A helical minibinder against a Listeria booriae type VII secretion protein

The starting design was a 75-residue, three-helix minibinder that lay along the helices of its target, a type VII secretion protein from Listeria booriae. None of the designs was made or assayed, so every structure and binding outcome here is a prediction.

Target sequence: MMAKEMKVNVTETTAKLAEIKGMLESELQSSIDGKYTSAINALTSSKGEAADALRKMISEEQLAIQATTDVLIATAQFLTEAAESVRDTDTKLSQLYDGQVS

Starting design: METEAEKNYKKFIKLENSEEMKEFKKDLKEIKENPNPLEAQELFIKKFKGAEKLMKKVIEHLDKKEKLMKKLKED

The two are predicted to dock like this:
Amino acid sequence: MMAKEMKVNVTETTAKLAEIKGMLESELQSSIDGKYTSAINALTSSKGEAADALRKMISEEQLAIQATTDVLIATAQFLTEAAESVRDTDTKLSQLYDGQVS
Amino acid sequence: METEAEKNYKKFIKLENSEEMKEFKKDLKEIKENPNPLEAQELFIKKFKGAEKLMKKVIEHLDKKEKLMKKLKED
């Protein structure tokens, strides 16, 4: 009984993680990157010390945001792979492992 | 005297150093270190609502930055 609940829980959870990862990539990350591109493009023709400082601030902020977004996406992917590995460790990985051991 | 761009950047720094961001980063570390992947998955899904709210605050901040930079371009 416990193994059946674990497999159902893993399937539902993996579907939610895929949805979260898709939302992070297609809605959140894409929107963030587009807005940074727009802000940087607004400064393309600007010159001088103030414009250079603004570009630095935008770049630093972008790196921090991208790092946070990347961690979210990588975490969702890692959890999906870990759940698949747990389920496959029983029989299906043993089946693949038997094919390799020759 | 701070410019509008400097005020905008300081708001981002406050968000980056916020309790919400610190808790989120701590939670992600604990999730990755959890040896039971099913428990880690459930925890991540529960915490994701907070992460989503945090990212929406980032997007709102970026909307203000985009408008500010476009005003500077017109000058």

The binder's third helix supplied most of the interface. Its F44 and F48 covered a largely nonpolar patch including target L17, I20, L24 and L79, while its L62 and M69 met target Y36, L43 and their neighbors. Binder D63 and K65 formed salt bridges with target K35 and E61, respectively, and the first two helices added contacts through Y9, F12 and F24. Each round applied substitutions to the binder that was best so far, the incumbent.

1. M55W and D63Y replaced a methionine resting on target L28 and an aspartate paired with target K35. Predicted affinity fell. The variant could not be placed reliably, so its contacts were unknown. Tryptophan may have been too bulky, and tyrosine could not supply the charge for a salt bridge.

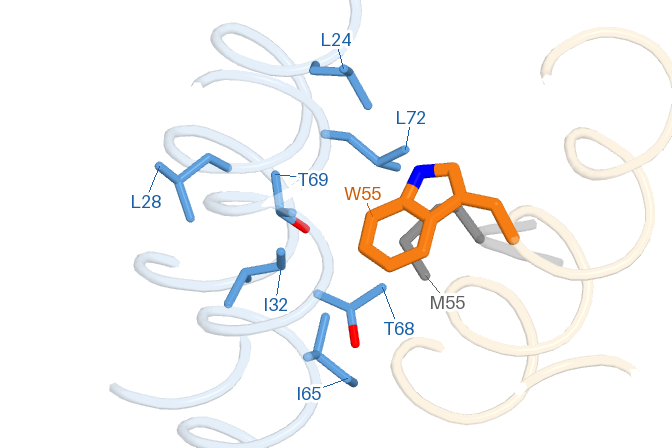
Binder M55W is shown near target L28, T68 and L72, with the old side chain gray, the new one orange and target residues blue. Dashes in these pictures mark polar contacts in a single prediction; some don't hold up in repeat predictions, and the text doesn't count them.

2. M55K and I59L changed two residues that both leaned on target L28. The calculation disfavored the pair and gave no dependable binding arrangement. A charge beside a leucine seemed the likelier problem, although the isomer swap was not examined alone.

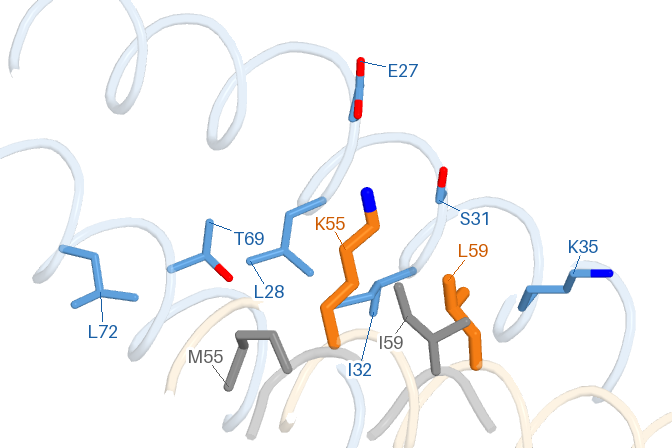
Binder M55K and I59L are shown near target L28, S31 and I32.

3. P37I and L38E altered a proline that grazed target A82 and a leucine lying against target M6 and V10. This variant was expected to be a weaker binder. Its position was uncertain, but glutamate would plausibly suit those greasy neighbors poorly.

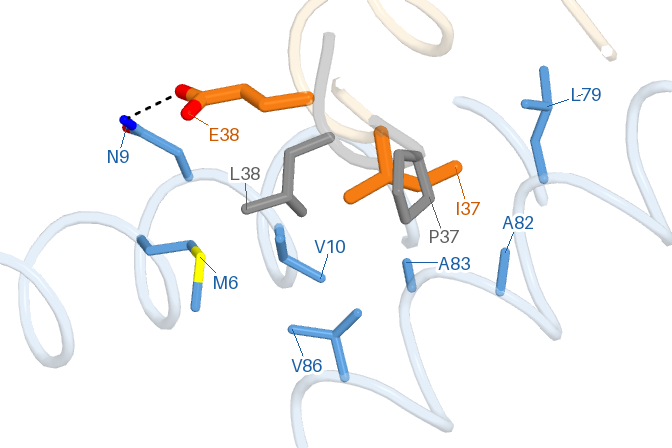
Binder P37I and L38E are shown with target M6, V10 and A82.

4. L62M came with L72I. Binder L62 had touched target I32, K35 and Y36, while binder L72 only brushed target L54. Predicted affinity rose, and both substitutions entered the incumbent. M62 kept the old partners and reached target I65, whereas I72 made no lasting contact. Methionine's longer, flexible chain was a plausible, though unisolated, source of the gain.

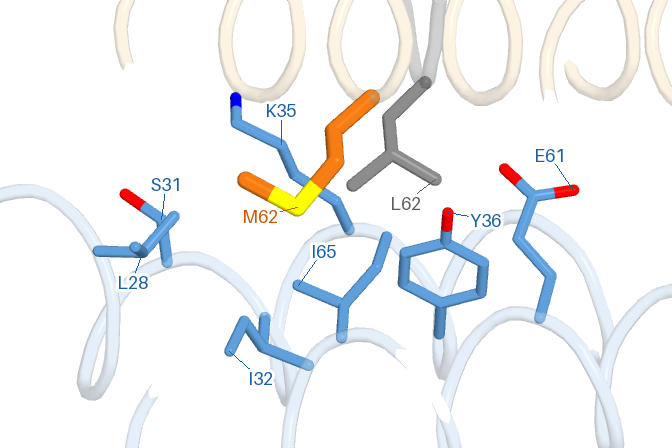
Binder L62M is shown among target I32, K35, Y36 and I65.

5. I31L, A40K, Q41T and F44R were applied together. Binder I31 had contacted target L79, and A40 had skimmed it. Binder Q41 had met target T13, L17, L79 and A83 and hydrogen-bonded to the L79 backbone, while F44 had nestled among target L17, I20, L72, T75, A76 and L79. The calculation strongly disfavored the set, and no credible pose emerged. Burying arginine in the phenylalanine's nonpolar site was the leading suspect.

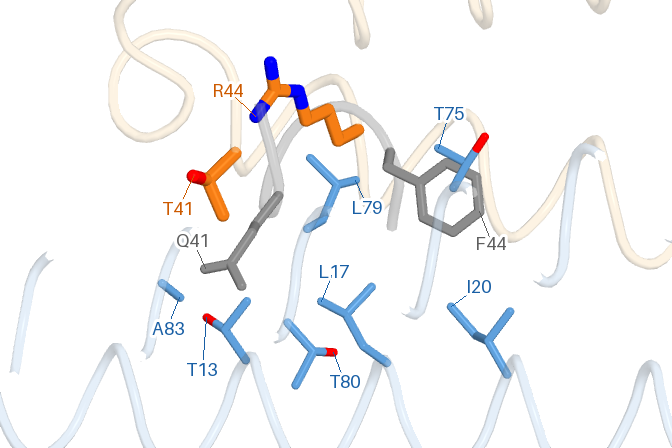
Binder Q41T and F44R, overlaid on the earlier design's pose, are shown near target T13, L17, I20 and L79.

6. The next substitutions were Y9I, M62L, K65S and M69A. Binder Y9 had touched target M57 and hydrogen-bonded to target E60, and M62 had reached from target I32, K35 and Y36 to I65. Binder K65 had met target Y36, A39 and E61, and M69 target A39, L43 and I58. A much weaker binder was expected, with no trustworthy placement. Shortening several interface side chains at once probably removed too much packing, along with the salt bridge to target E61.

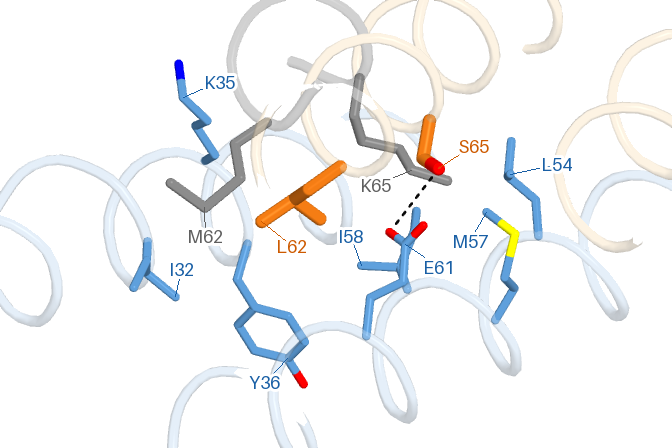
Binder M62L and K65S are shown near target K35, Y36 and E61.

7. V58F and L68I replaced a valine touching target I65 and a leucine with no stable target contact. The calculation favored this pair, which was carried forward. F58 retained target I65 and extended to target T68, while binder I68 stayed off the interface. The larger ring may have filled space that valine left open, though it was not tried alone.

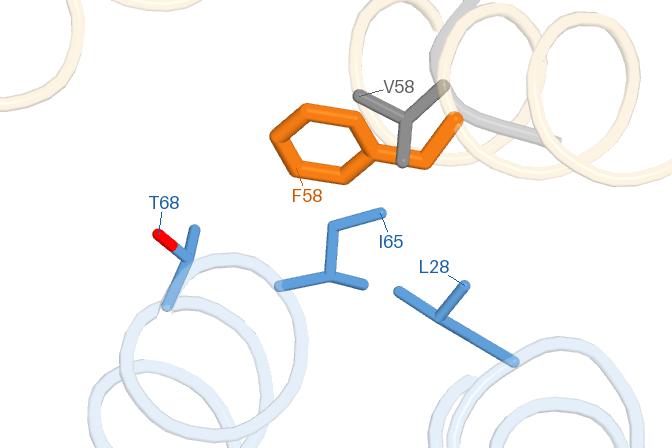
Binder V58F is shown beside target L28, I65 and T68.

8. Y9I and M62L were combined, where the tyrosine had rested on target M57 and the methionine on target I32, K35, Y36 and I65. Predicted affinity fell sharply. Binder I9 still touched target M57, but L62 no longer reached target I65, and binder F12 and F58 lost target A64 and T68, respectively. Packing seemed to loosen beyond the substituted sites, with neither change singled out.

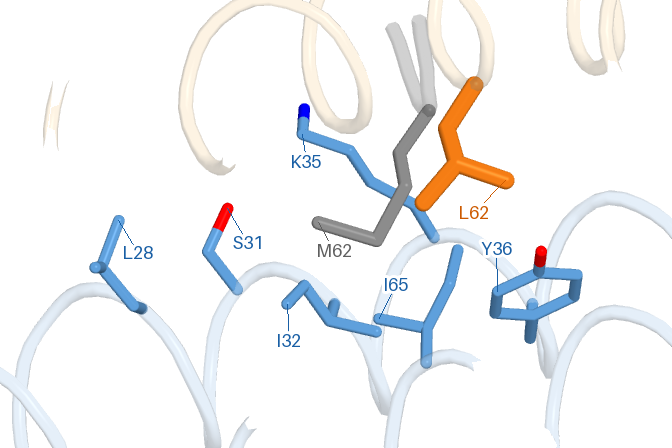
Binder M62L is shown with target I32, Y36 and I65.

9. E6Q and M69S changed a glutamate with no regular target partner and a methionine surrounded by target A39, A42, L43 and I58. The result was expected to be a far weaker binder. Binder Q6 remained unengaged, and S69 kept only target A39. A small polar side chain probably left this hydrophobic hollow unfilled.

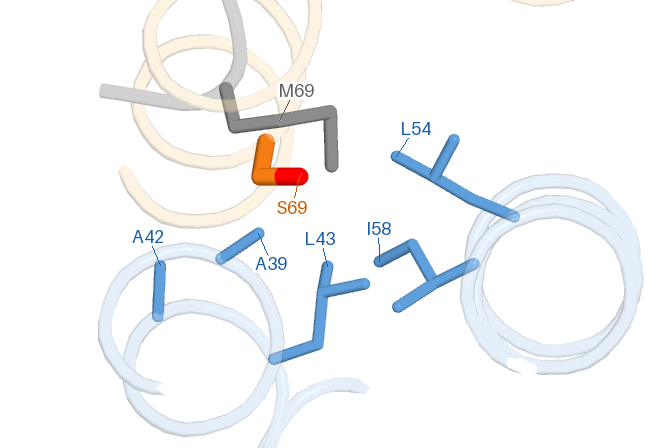
Binder M69S is shown among target A39, A42, L43 and I58.

10. Y9I was paired with K65S. The tyrosine had contacted target M57, and the lysine had lain along target Y36 and A39 while forming its salt bridge with target E61. The calculation disfavored the variant. Binder I9 kept its partner, but S65 offered only a hydrogen bond to target E61. Losing lysine's charge and aliphatic stem could explain the decline.

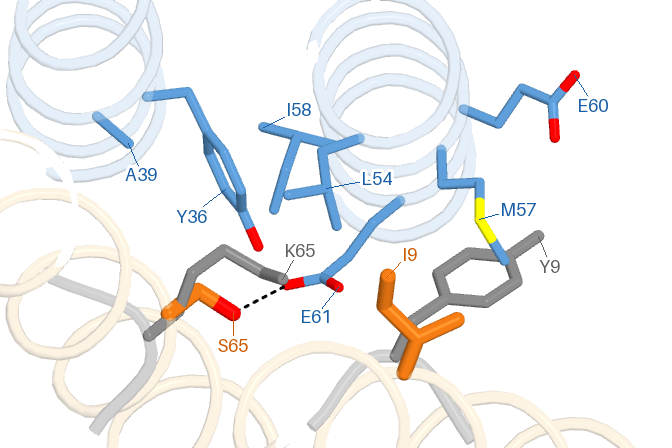
Binder Y9I and K65S are shown near target Y36, M57 and E61.

11. Y9R, L28M, Q41G and I59E came together. Binder Y9 had touched target M57, binder L28 had grazed target V71 and T75, and I59 had met target E27. Binder Q41 had still held target T13, L17, L79 and A83, with its backbone hydrogen bond. Predicted affinity rose greatly, making this the incumbent. R9 kept target M57 and formed salt bridges with target E60 and E61. M28 settled on target V71 and L72, and E59 lay against target S31 and I32, hydrogen-bonding to the serine. G41 gave up most of glutamine's contacts, while binder M55 gained target T68 and T69. Charge complementarity and closer seating were plausible reasons, but no substitution could be credited individually.

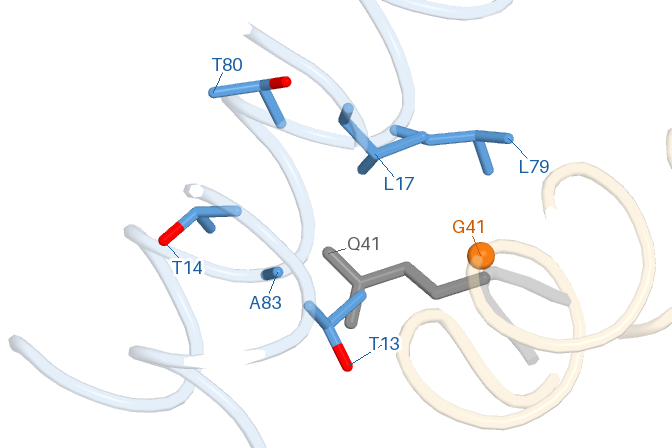
Binder Q41G is shown near target T13, L17, L79 and A83.

12. M55I and K65S replaced a methionine spanning target L28, T68, T69 and L72 and a lysine that touched target I58 and paired with target E61. Predicted affinity dropped. Binder I55 lost both threonines, and S65 again traded the salt bridge for a hydrogen bond. Both sites appeared to benefit from longer side chains.

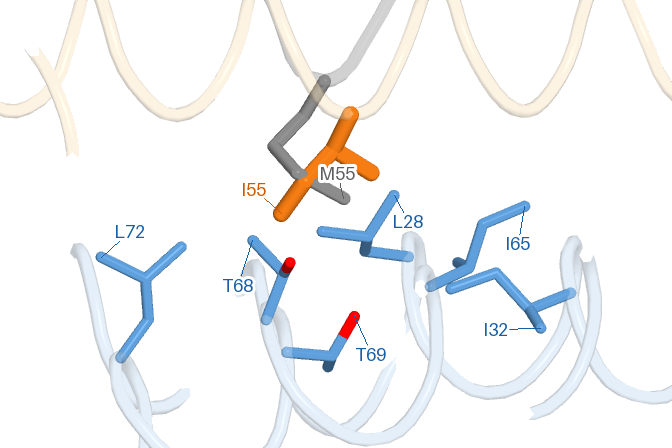
Binder M55I is shown among target L28, T68, T69 and L72.

13. F12Y and P37L altered a ring lying on target E61, A64 and I65 and a proline against target A82 and V86. The pair was heavily disfavored by the calculation. Binder Y12 moved to target M57, and L37 met target F78 and A82. Binder R9 lost its salt bridge to target E61, and E59 its hydrogen bond to target S31. The added hydroxyl or the proline's removal may have shifted the whole binder.

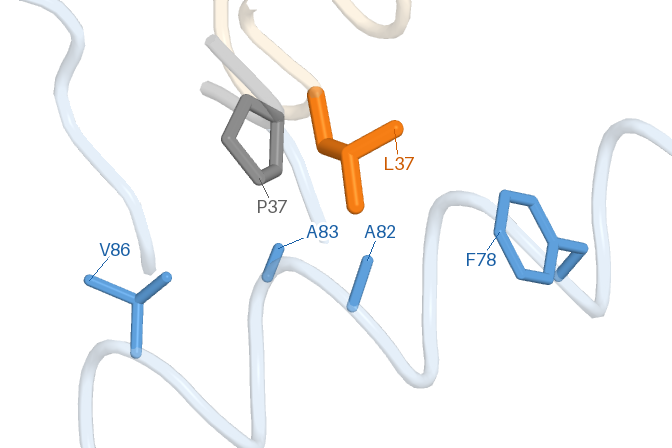
Binder P37L is shown near target F78, A82 and V86.

14. E6Q and M62L changed the unengaged glutamate and a methionine then touching target K35, Y36 and I65. Predicted affinity was essentially unchanged, and the incumbent stayed. Binder Q6 remained free, while L62 exchanged target Y36 for I32 and kept the others. Leucine thus seemed acceptable in this setting, which pointed toward M69S as the cause in round 9 and cast suspicion on Y9I in round 8.

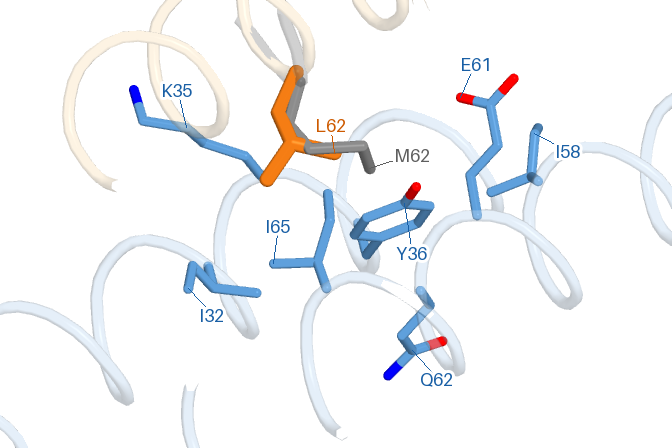
Binder M62L is shown beside target I32, K35, Y36 and I65.

15. R9I, E16M, M55I and K65S were tried together. Binder R9 had engaged target M57, E60 and E61, and E16 had brushed target A64. Binder M55 and K65 had sat as before round 12. The variant was expected to be a weaker binder. M16 gained a firmer contact with target A64, but I9 kept only target M57, and I55 and S65 repeated their earlier losses. The added packing apparently could not offset the missing salt bridges and reach.

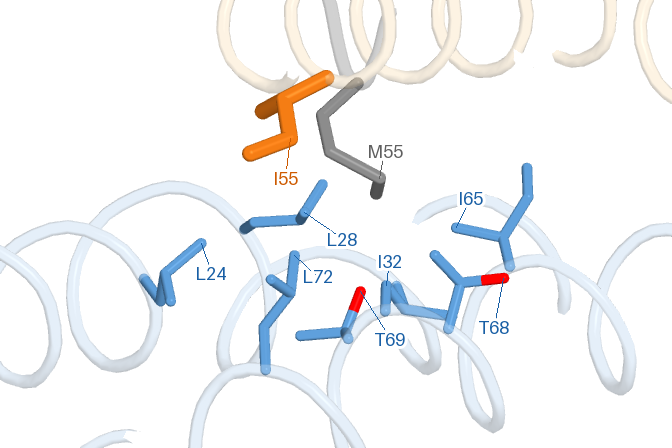
Binder M55I is shown with target L28, I65, T68 and T69.

16. R9Y and E59I restored two starting residues, replacing the arginine paired with target E60 and E61 and the glutamate bonded to target S31. Predicted affinity fell steeply. Binder Y9 touched target M57 and E61 without salt bridges, and I59 turned to target L28. This suggested that one or both charged residues had contributed substantially in round 11.

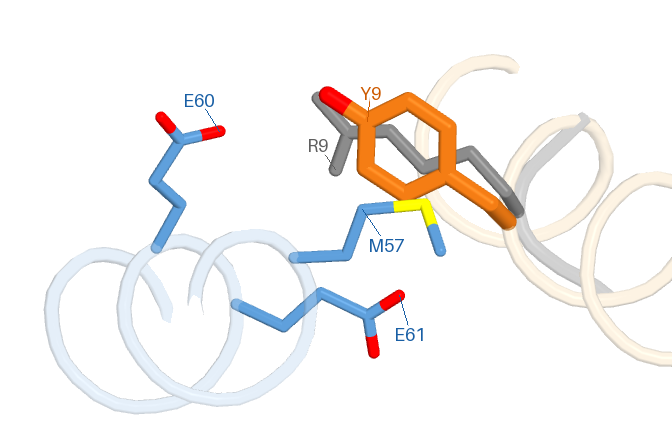
Binder R9Y is shown facing target M57, E60 and E61.

17. F12D and A51L replaced the ring on target E61, A64 and I65 and an alanine touching target L72. The calculation disfavored them by a wide margin. Binder D12 held no lasting contact, L51 gained no new partner, and R9 lost target M57 and E60. Aspartate probably both removed hydrophobic cover and repelled the nearby target glutamates.

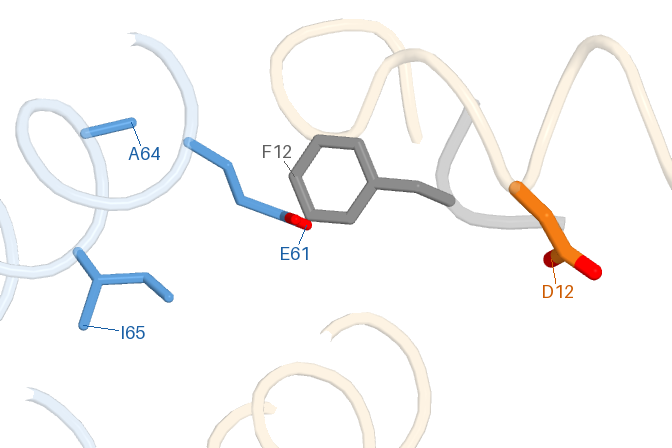
Binder F12D is shown near target E61, A64 and I65.

The best design overall came from round 11 and carried Y9R, L28M, Q41G, V58F, I59E, L62M, L68I and L72I. It had a confidently modelled interface and was expected to be a much stronger binder than the start.

Final design: METEAEKNRKKFIKLENSEEMKEFKKDMKEIKENPNPLEAGELFIKKFKGAEKLMKKFEEHMDKKEKIMKKIKED

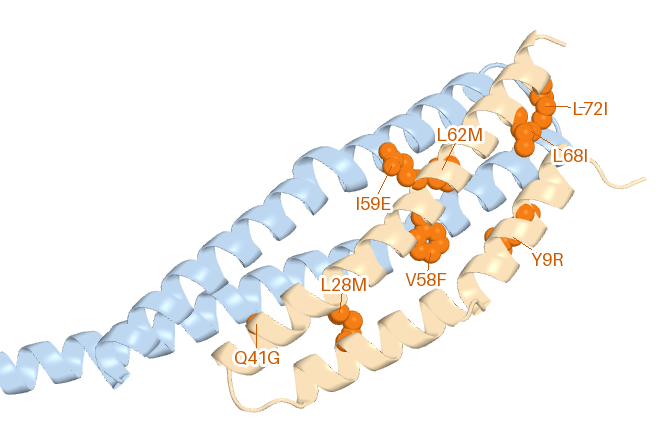
The final complex is shown with the target pale blue, the binder pale orange and side chains differing from the start as orange spheres.

For this target, the predictions favored a long hydrophobic stripe on the binder. Aromatic F44 and F48 covered the patch around target I20, and F12 and F58 met target I65. Methionine at binder 55 spanned target L28 and T69, and methionine at 69 filled the hollow by target L43 and I58. Binder 62 accepted methionine or leucine in the final setting, and position 41 did without a side chain.

Alongside that stripe, the predictions favored matched polar partners: binder R9 and K65 toward the target's acidic E60 and E61, binder D63 toward target K35, and binder E59 toward target S31. They argued against charges at the nonpolar binder positions 12, 38, 44 and 55, against shortening 55, 65 or 69, and against isoleucine at 9. Variants replacing binder P37 or adding a hydroxyl at 12 also fared worse. Because substitutions always came in groups, these preferences remained inferences.